Side-chain changes in a minibinder against a PIG-L deacetylase family protein

The binder covered a surface of the Thermogemmatispora sp. PIG-L deacetylase family protein formed by helices near the N-terminus, the C-terminal strand and adjoining loops. In the starting model, the binder's first and second strands lay against the helices, and its third ran alongside the target's terminal strand. All structures and outcomes were computed by structure prediction, and none was measured in an assay.

Target sequence: MPESTSSVLLPPGGQRILVVQAHPDDAEHLCGGTIALLAREGKEVHYLLVTRGDKGSDDPHLPPEHLARIREQEQREAASVLGVQTVTFLEGYSDGEVEPCLQLRREIALVIRQLRPDVVFTFDPWKKDEVHPDHRAVGICTVDAIACARGLWYYPEQLQDGITPHAVRQIYY

Starting binder, the initial lead: GNSTVTIPVIELLLKDGDLKVLALESDVSEEEIKEAFKEFLKEHGIEEEDIKKINFFVLRRVDLDQ

Folding the sequences together gives this model.
């Protein structure tokens, strides 16, 4: 009865996967084993991180800009161990200060149009027991960016230099 | 229109470092999940003392309309 293979996780046709996260370690904490399995089975897994987790320490002698560099390096190393193909960080967003806004949506839509993922993993923006505001903001903006990336008239300035609309086929939360 | 499927997932990290992942089709009850997990352990020859860490979560897959 139960299926226990990657075919249950990703039906045929899904090849490129984008995981959109708020802070380093988000994906590994939630589903690191699943990501490793997908990469081991030949899927192209790519990470997009909105922040570098620059405020994730209570040490007053470890300033945010220093922690950001540490957390970025740690994330790239963890992603490599799992077989993640690329890791991209957005600029200008700080831990605890991410809001659902048009600029973030625009940036995620551009990544979607450039990378052209079949599948996107992100936070459920409607999960009632999700208490982290950054997770909600990233989830909202990612879902909205998916809707925008497929249209000609959303962020049309991005449709230059060979970039075209892209339709993501599946979202995982 | 879009459709949604729920997928319970169990990740097992074994003490020898091996990783096993069980993902189940939607519409399974808690009882069915427990039975599937027991069958999975038996099928792979995994004893409970071999397990270092278990991670359980539910993915929600949304298939987007073309």
């Amino acid at each position: 009865m139960p299926e226990s293979t990657s075919s249950v996780l990703l039906p045929p046709g899904g090849q490129r996967i984008l995981v959109v996260q708020a802070h380093p370690d988000d994906a590994e904490h939630l589903c690191g084993g699943t990501i490793a399995l997908l990469a081991r089975e030949g899927k192209e897994v790519h990470y997009l991180l909105v922040t570098r987790g620059d405020k994730g320490s209570d040490d007053p002698h470890l300033p945010p800009e220093h922690l950001a560099r540490i957390r970025e390096q740690e994330q790239r190393e963890a992603a490599s161990v799992l077989g993640v193909q690329t890791v991209t960080f957005l600029e200008g967003y700080s831990d605890g200060e991410v809001e659902p806004c048009l600029q973030l949506r625009r940036e995620i839509a551009l990544v979607i149009r450039q990378l052209r993922p079949d599948v996107v993993f992100t936070f459920d923006p409607w999960k009632k027991d999700e208490v982290h505001p950054d997770h909600r903001a990233v989830g909202i903006c990612t879902v909205d960016a998916i809707a925008c990336a497929r249209g000609l008239w959303y962020y049309p300035e991005q449709l230059q230099d060979g970039i075209t609309p892209h339709a993501v086929r599946q979202i995982y939360y | 229109g879009n459709s949604t499927v729920t997928i319970p997932v169990i990740e097992l990290l074994l003490k020898d470092g091996d990783l096993k992942v069980l993902a189940l089709e939607s519409d399974v009850s808690e009882e069915e999940i427990k039975e599937a997990f027991k069958e999975f352990l038996k099928e792979h020859g995994i004893e409970e003392e071999d397990i270092k860490k278990i991670n359980f979560f539910v993915l929600r897959r949304v298939d987007l309309d073309q």

Each design was made from the current lead and compared with it.

The change E25→M, in a binder loop, produced a large predicted loss. E25 had sat near the target's E3, so removing a like charge might have seemed favorable, yet the variant could not be placed reliably on the target. The original contacts did not explain this.

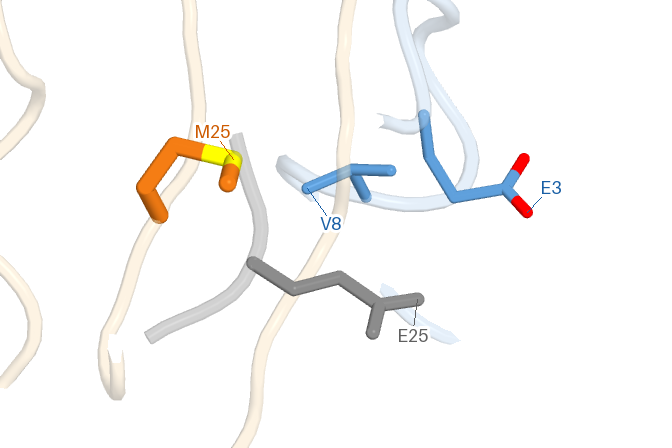
E25→M laid onto the earlier design's pose near target E3 and V8, with the old side chain gray, the new one orange and target residues blue. Dashes in these pictures mark polar contacts in a single prediction; only those that persist from model to model count as bonds in the text.

A design combining L24→I, E25→F and R60→G ranked far lower and had no dependable binding mode. L24, on the second strand, had packed against target P2. R60, on the third, had formed a salt bridge with target D124 and lain against Y173, neither of which a glycine can do. Blame could not be assigned to one change.

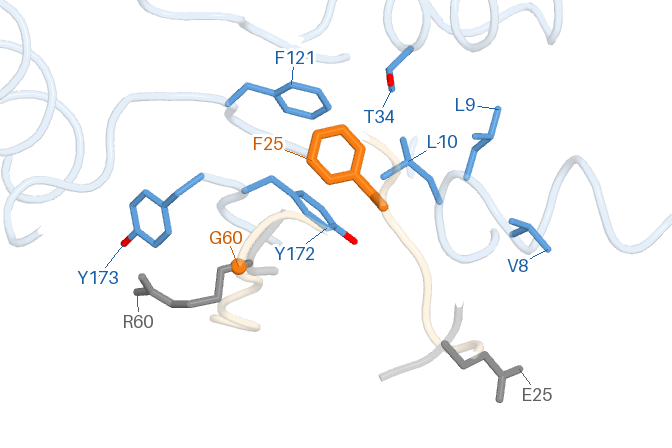
R60→G and E25→F, with target V8, L9, L10, T34, F121, Y172 and Y173.

R60→S alone was predicted to be strongly deleterious, and its placement was also uncertain. Serine can still make backbone hydrogen bonds to target Y173, but it is uncharged and offers little packing surface. The loss of either charge or bulk could have been responsible.

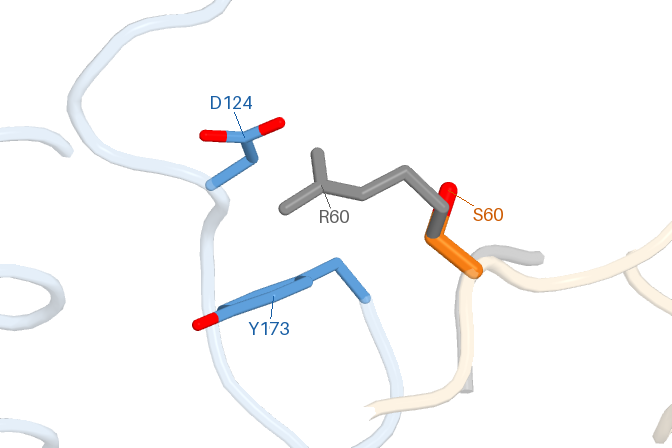
R60→S, with target D124 and Y173.

V9→Y, on the binder's first strand, ranked lower. The valine had only grazed target L9 and T34, whereas the tyrosine packed against L9. The added contact did not account for the loss, although a large ring may fit poorly here.

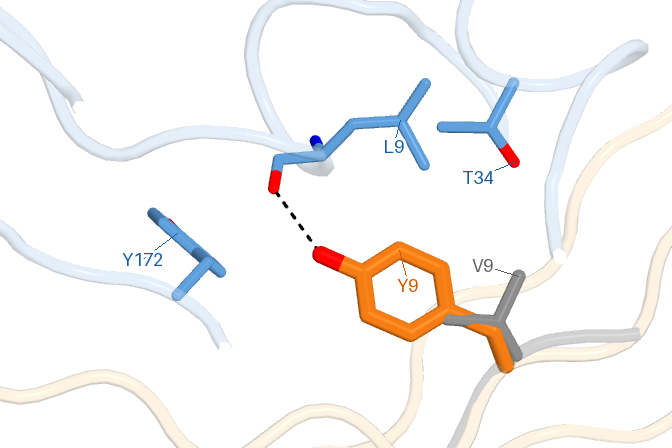
V9→Y, with target L9, T34 and Y172.

Together, I7→E, A23→P and D65→E were expected to hurt severely, and no credible complex emerged. Binder I7 had packed on target L9, A23 on V8 and L9, and the backbone of D65, in the tail, had hydrogen-bonded to R150. A charge beside a hydrophobic patch and a proline within a strand were both plausible causes.

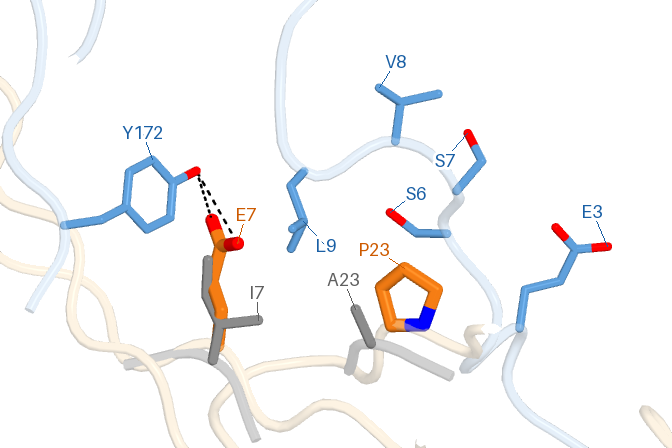
A23→P and I7→E, with target E3, S6, S7, V8, L9 and Y172.

The combination of L19→V, E47→K and R60→I was predicted to be neutral and was not retained. Binder I60 gave up the salt bridge to target D124 but kept the packing and backbone bonding with Y173, suggesting that serine had lacked bulk more than charge. On the second strand, V19 still covered target G33, and its backbone bonded to R40, which also gained a salt bridge from binder D18. Loop position 47 made no lasting contact.

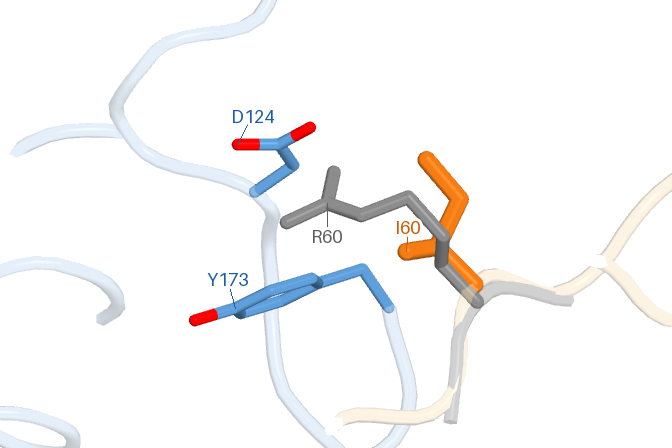
R60→I, with target D124 and Y173.

With L13→F, on the first strand, predicted affinity increased, and this design became the current lead. The leucine had made no persistent contact, while the phenylalanine brushed target G33. A glycine leaves the helix surface open for a flat ring to cover, but so light a contact explained the gain only in part.

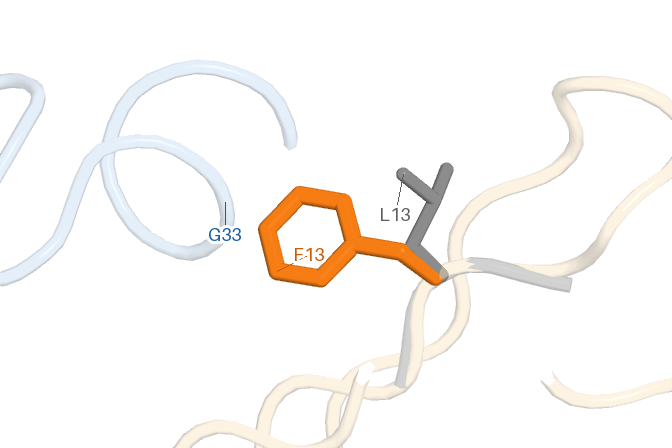
L13→F, with target G33.

L19→V alone left the ranking about the same and was set aside. The leucine had packed on target G33, whereas the shorter valine only skimmed G33 and R40. Close packing from this position therefore seemed dispensable.

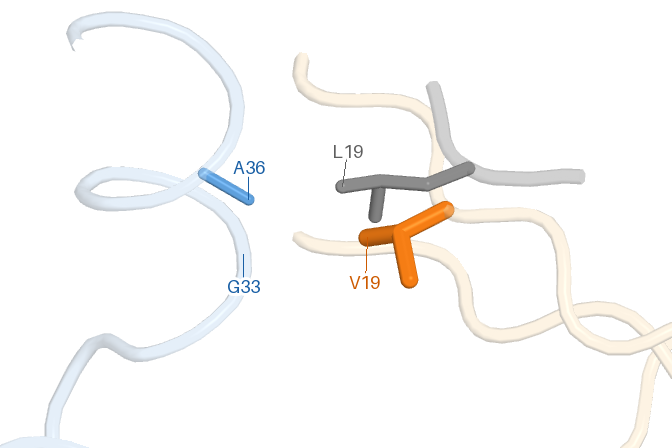
L19→V, with target G33 and A36.

Introducing I7→V, L19→V and R60→I brought no clear predicted gain or loss, so the lead stood. Binder V7 made only glancing contact with target V8, L9 and Y172, and I60 again lay on Y173 without the salt bridge. The bonds from binder V19 and D18 to target R40 reappeared, and F13 settled onto G33, perhaps offsetting what was lost.

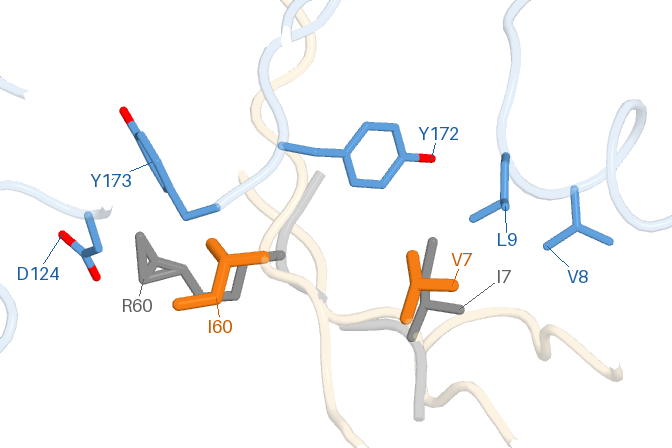
R60→I and I7→V, with target V8, L9, D124, Y172 and Y173.

The design carrying E11→N, V21→T and A23→N ranked far lower. Binder E11, on the first strand, had hydrogen-bonded to the backbone of target G33 and T34 and to the T34 side chain. The shorter asparagine kept the side-chain bond but shifted its backbone partners to C31 and G32. On the second strand, T21 lost its contacts with target T5, and N23 placed a polar group against V8 and L9. Any of these could have contributed.

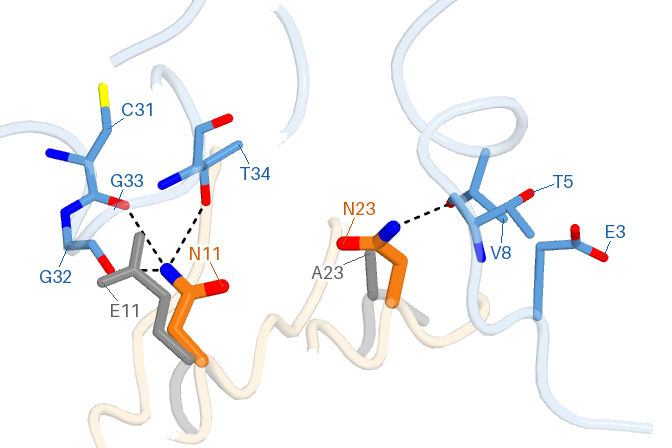
E11→N and A23→N, with target E3, T5, V8 and C31 to T34.

T6→N, I7→V and E30→D were jointly predicted to be neutral and were not carried forward. Binder positions 6, on the first strand, and 30, in a helix, stayed clear of the target. V7 packed on target Y172 in place of L9, again suggesting that a smaller hydrophobic residue was tolerated.

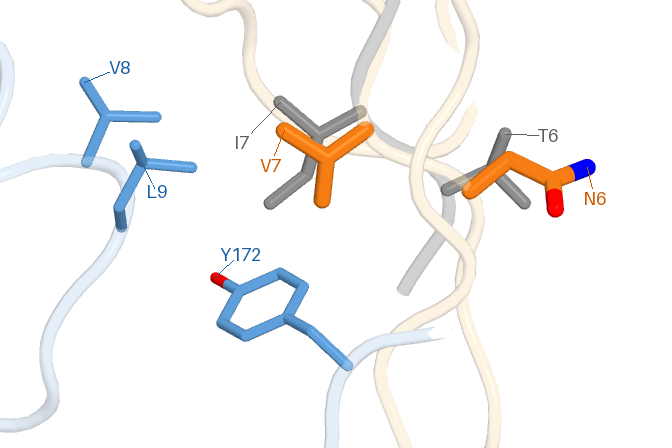
I7→V and T6→N, with target V8, L9 and Y172.

Predicted affinity decreased with F57→K, on the third strand. The ring had packed on target C31, while the lysine hydrogen-bonded to the backbone of H29 instead. Binder E11 also lost its packing on C31, and N55 its bond to target L30. This spot appeared to prefer nonpolar cover to a flexible, charged chain.

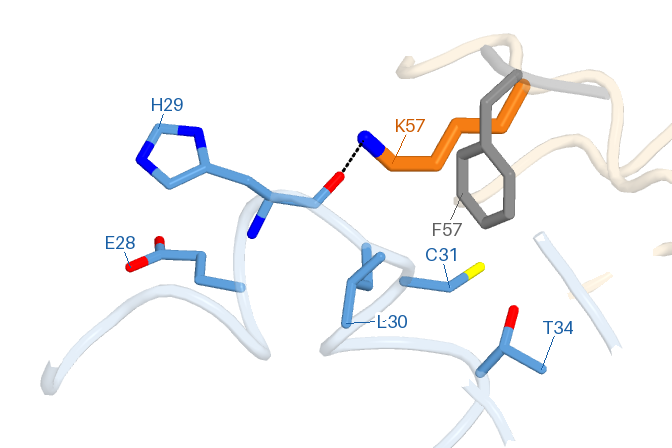
F57→K, with target E28 to C31 and T34.

E11→V resulted in a large predicted loss. Valine still packed on target G33 but could make none of the glutamate's side-chain hydrogen bonds. Backbone amides at the start of a helix are good partners for a carboxylate, which may explain why both valine and the shorter, uncharged asparagine appeared in poorly ranked designs.

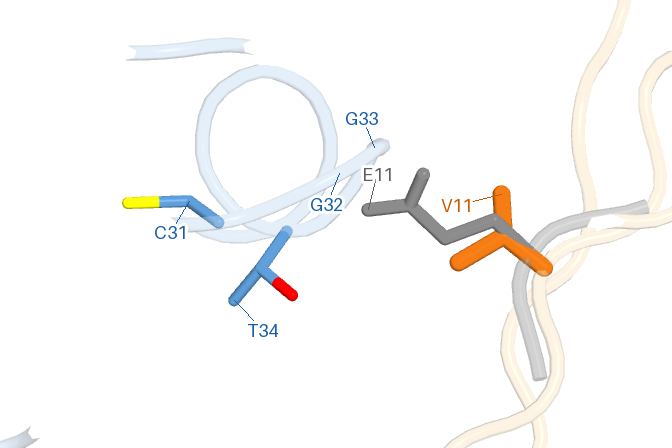
E11→V, with target C31, G32, G33 and T34.

The third-strand change R61→D was expected to hurt greatly. The long arginine had packed on target P11, Q170 and Y172. Aspartate still touched Y172 and hydrogen-bonded to Q170, but binder D63 lost its own bond to Q170. Reduced reach and a negative charge close to D63 were possible reasons.

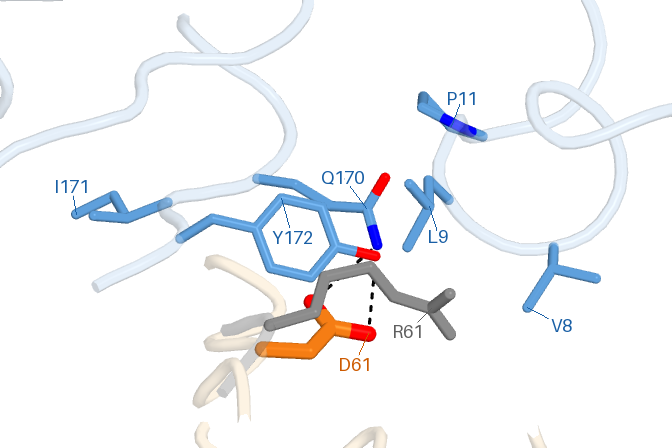
R61→D, with target V8, L9, P11, Q170, I171 and Y172.

Combined, F13→T, R61→M and V62→W ranked far below the current lead. Binder T13 lost the contact with target G33, and M61 kept the packing on Q170 and Y172 but lacked arginine's charge. W62, also on the third strand, preserved backbone pairing with target I171 but packed on that residue instead of Y173. The individual effects could not be separated.

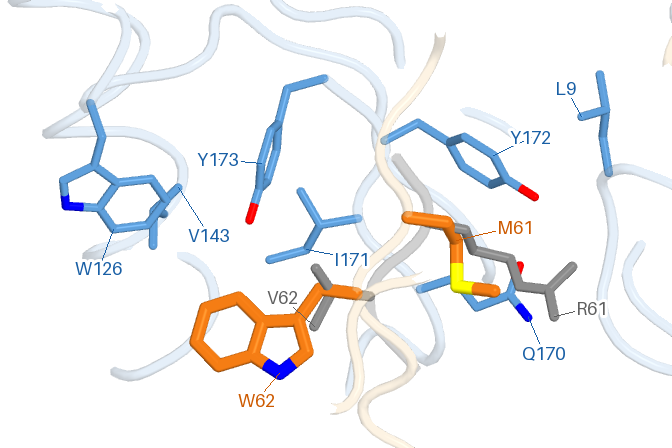
R61→M and V62→W, with target L9, W126, V143 and Q170 to Y173.

Q66→E, at the binder's C-terminus, made little predicted difference and was not kept. A faint contact with target R169 gave way to equally faint ones with R150 and A167. The new charge formed no salt bridge, perhaps because the chain end was mobile.

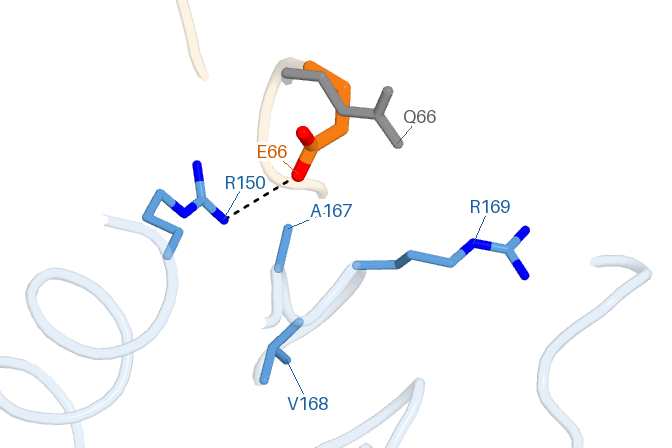
Q66→E, with target R150, A167, V168 and R169.

L19→V, L59→F and R60→I together were predicted to be beneficial, and this design became the current lead. On the third strand, L59 had packed on target F121 and Y172; phenylalanine kept both and also reached L9, C31 and T34. Binder V19 and I60 behaved as before, and D18 again paired with target R40. Since those two changes had appeared in neutral designs, fuller packing by F59 was the likeliest source of the gain, though it was never tested alone.

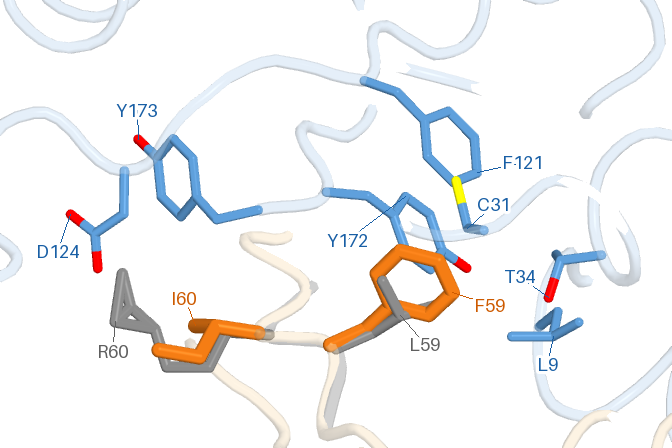
L59→F and R60→I, with target L9, C31, T34, F121, D124, Y172 and Y173.

This design, carrying L13→F, L19→V, L59→F and R60→I, was the best overall. It ranked far above the starting binder, and its interface was modelled with confidence.

Final binder: GNSTVTIPVIELFLKDGDVKVLALESDVSEEEIKEAFKEFLKEHGIEEEDIKKINFFVFIRVDLDQ

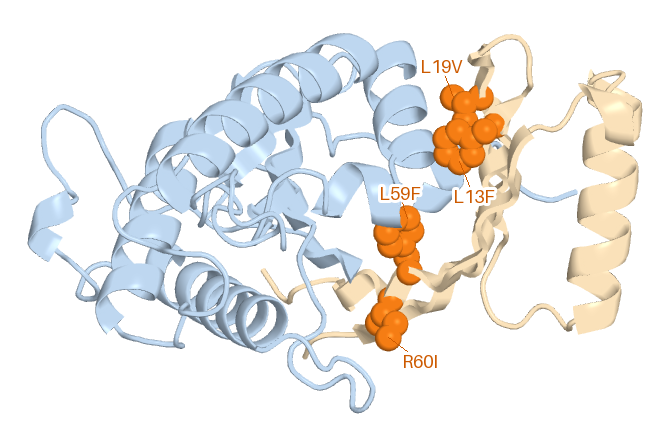
The final complex, with the target pale blue, the binder pale orange and side chains that differ from the start as orange spheres.

Overall, the predictions favored a binder whose positions 60, 62 and 64 paired through the backbone with target Y173, I171 and R169, and whose E11 hydrogen-bonded to target G33 and T34. They favored phenylalanine at binder position 13, over target G33, at 57, against C31, and probably at 59, in the pocket lined by F121 and Y172. Binder position 60 appeared to need enough bulk to pack on target Y173, from arginine or isoleucine, and position 61 did best with arginine. Positions 7 and 19 tolerated modest aliphatic side chains.

The predictions disfavored valine at binder position 11, serine at 60, aspartate at 61, lysine at 57 and tyrosine at 9, as well as replacing E25, for reasons that remained unclear. Polar residues or proline facing target V8, L9 and L37 were also suspect, although they were tested only in combination.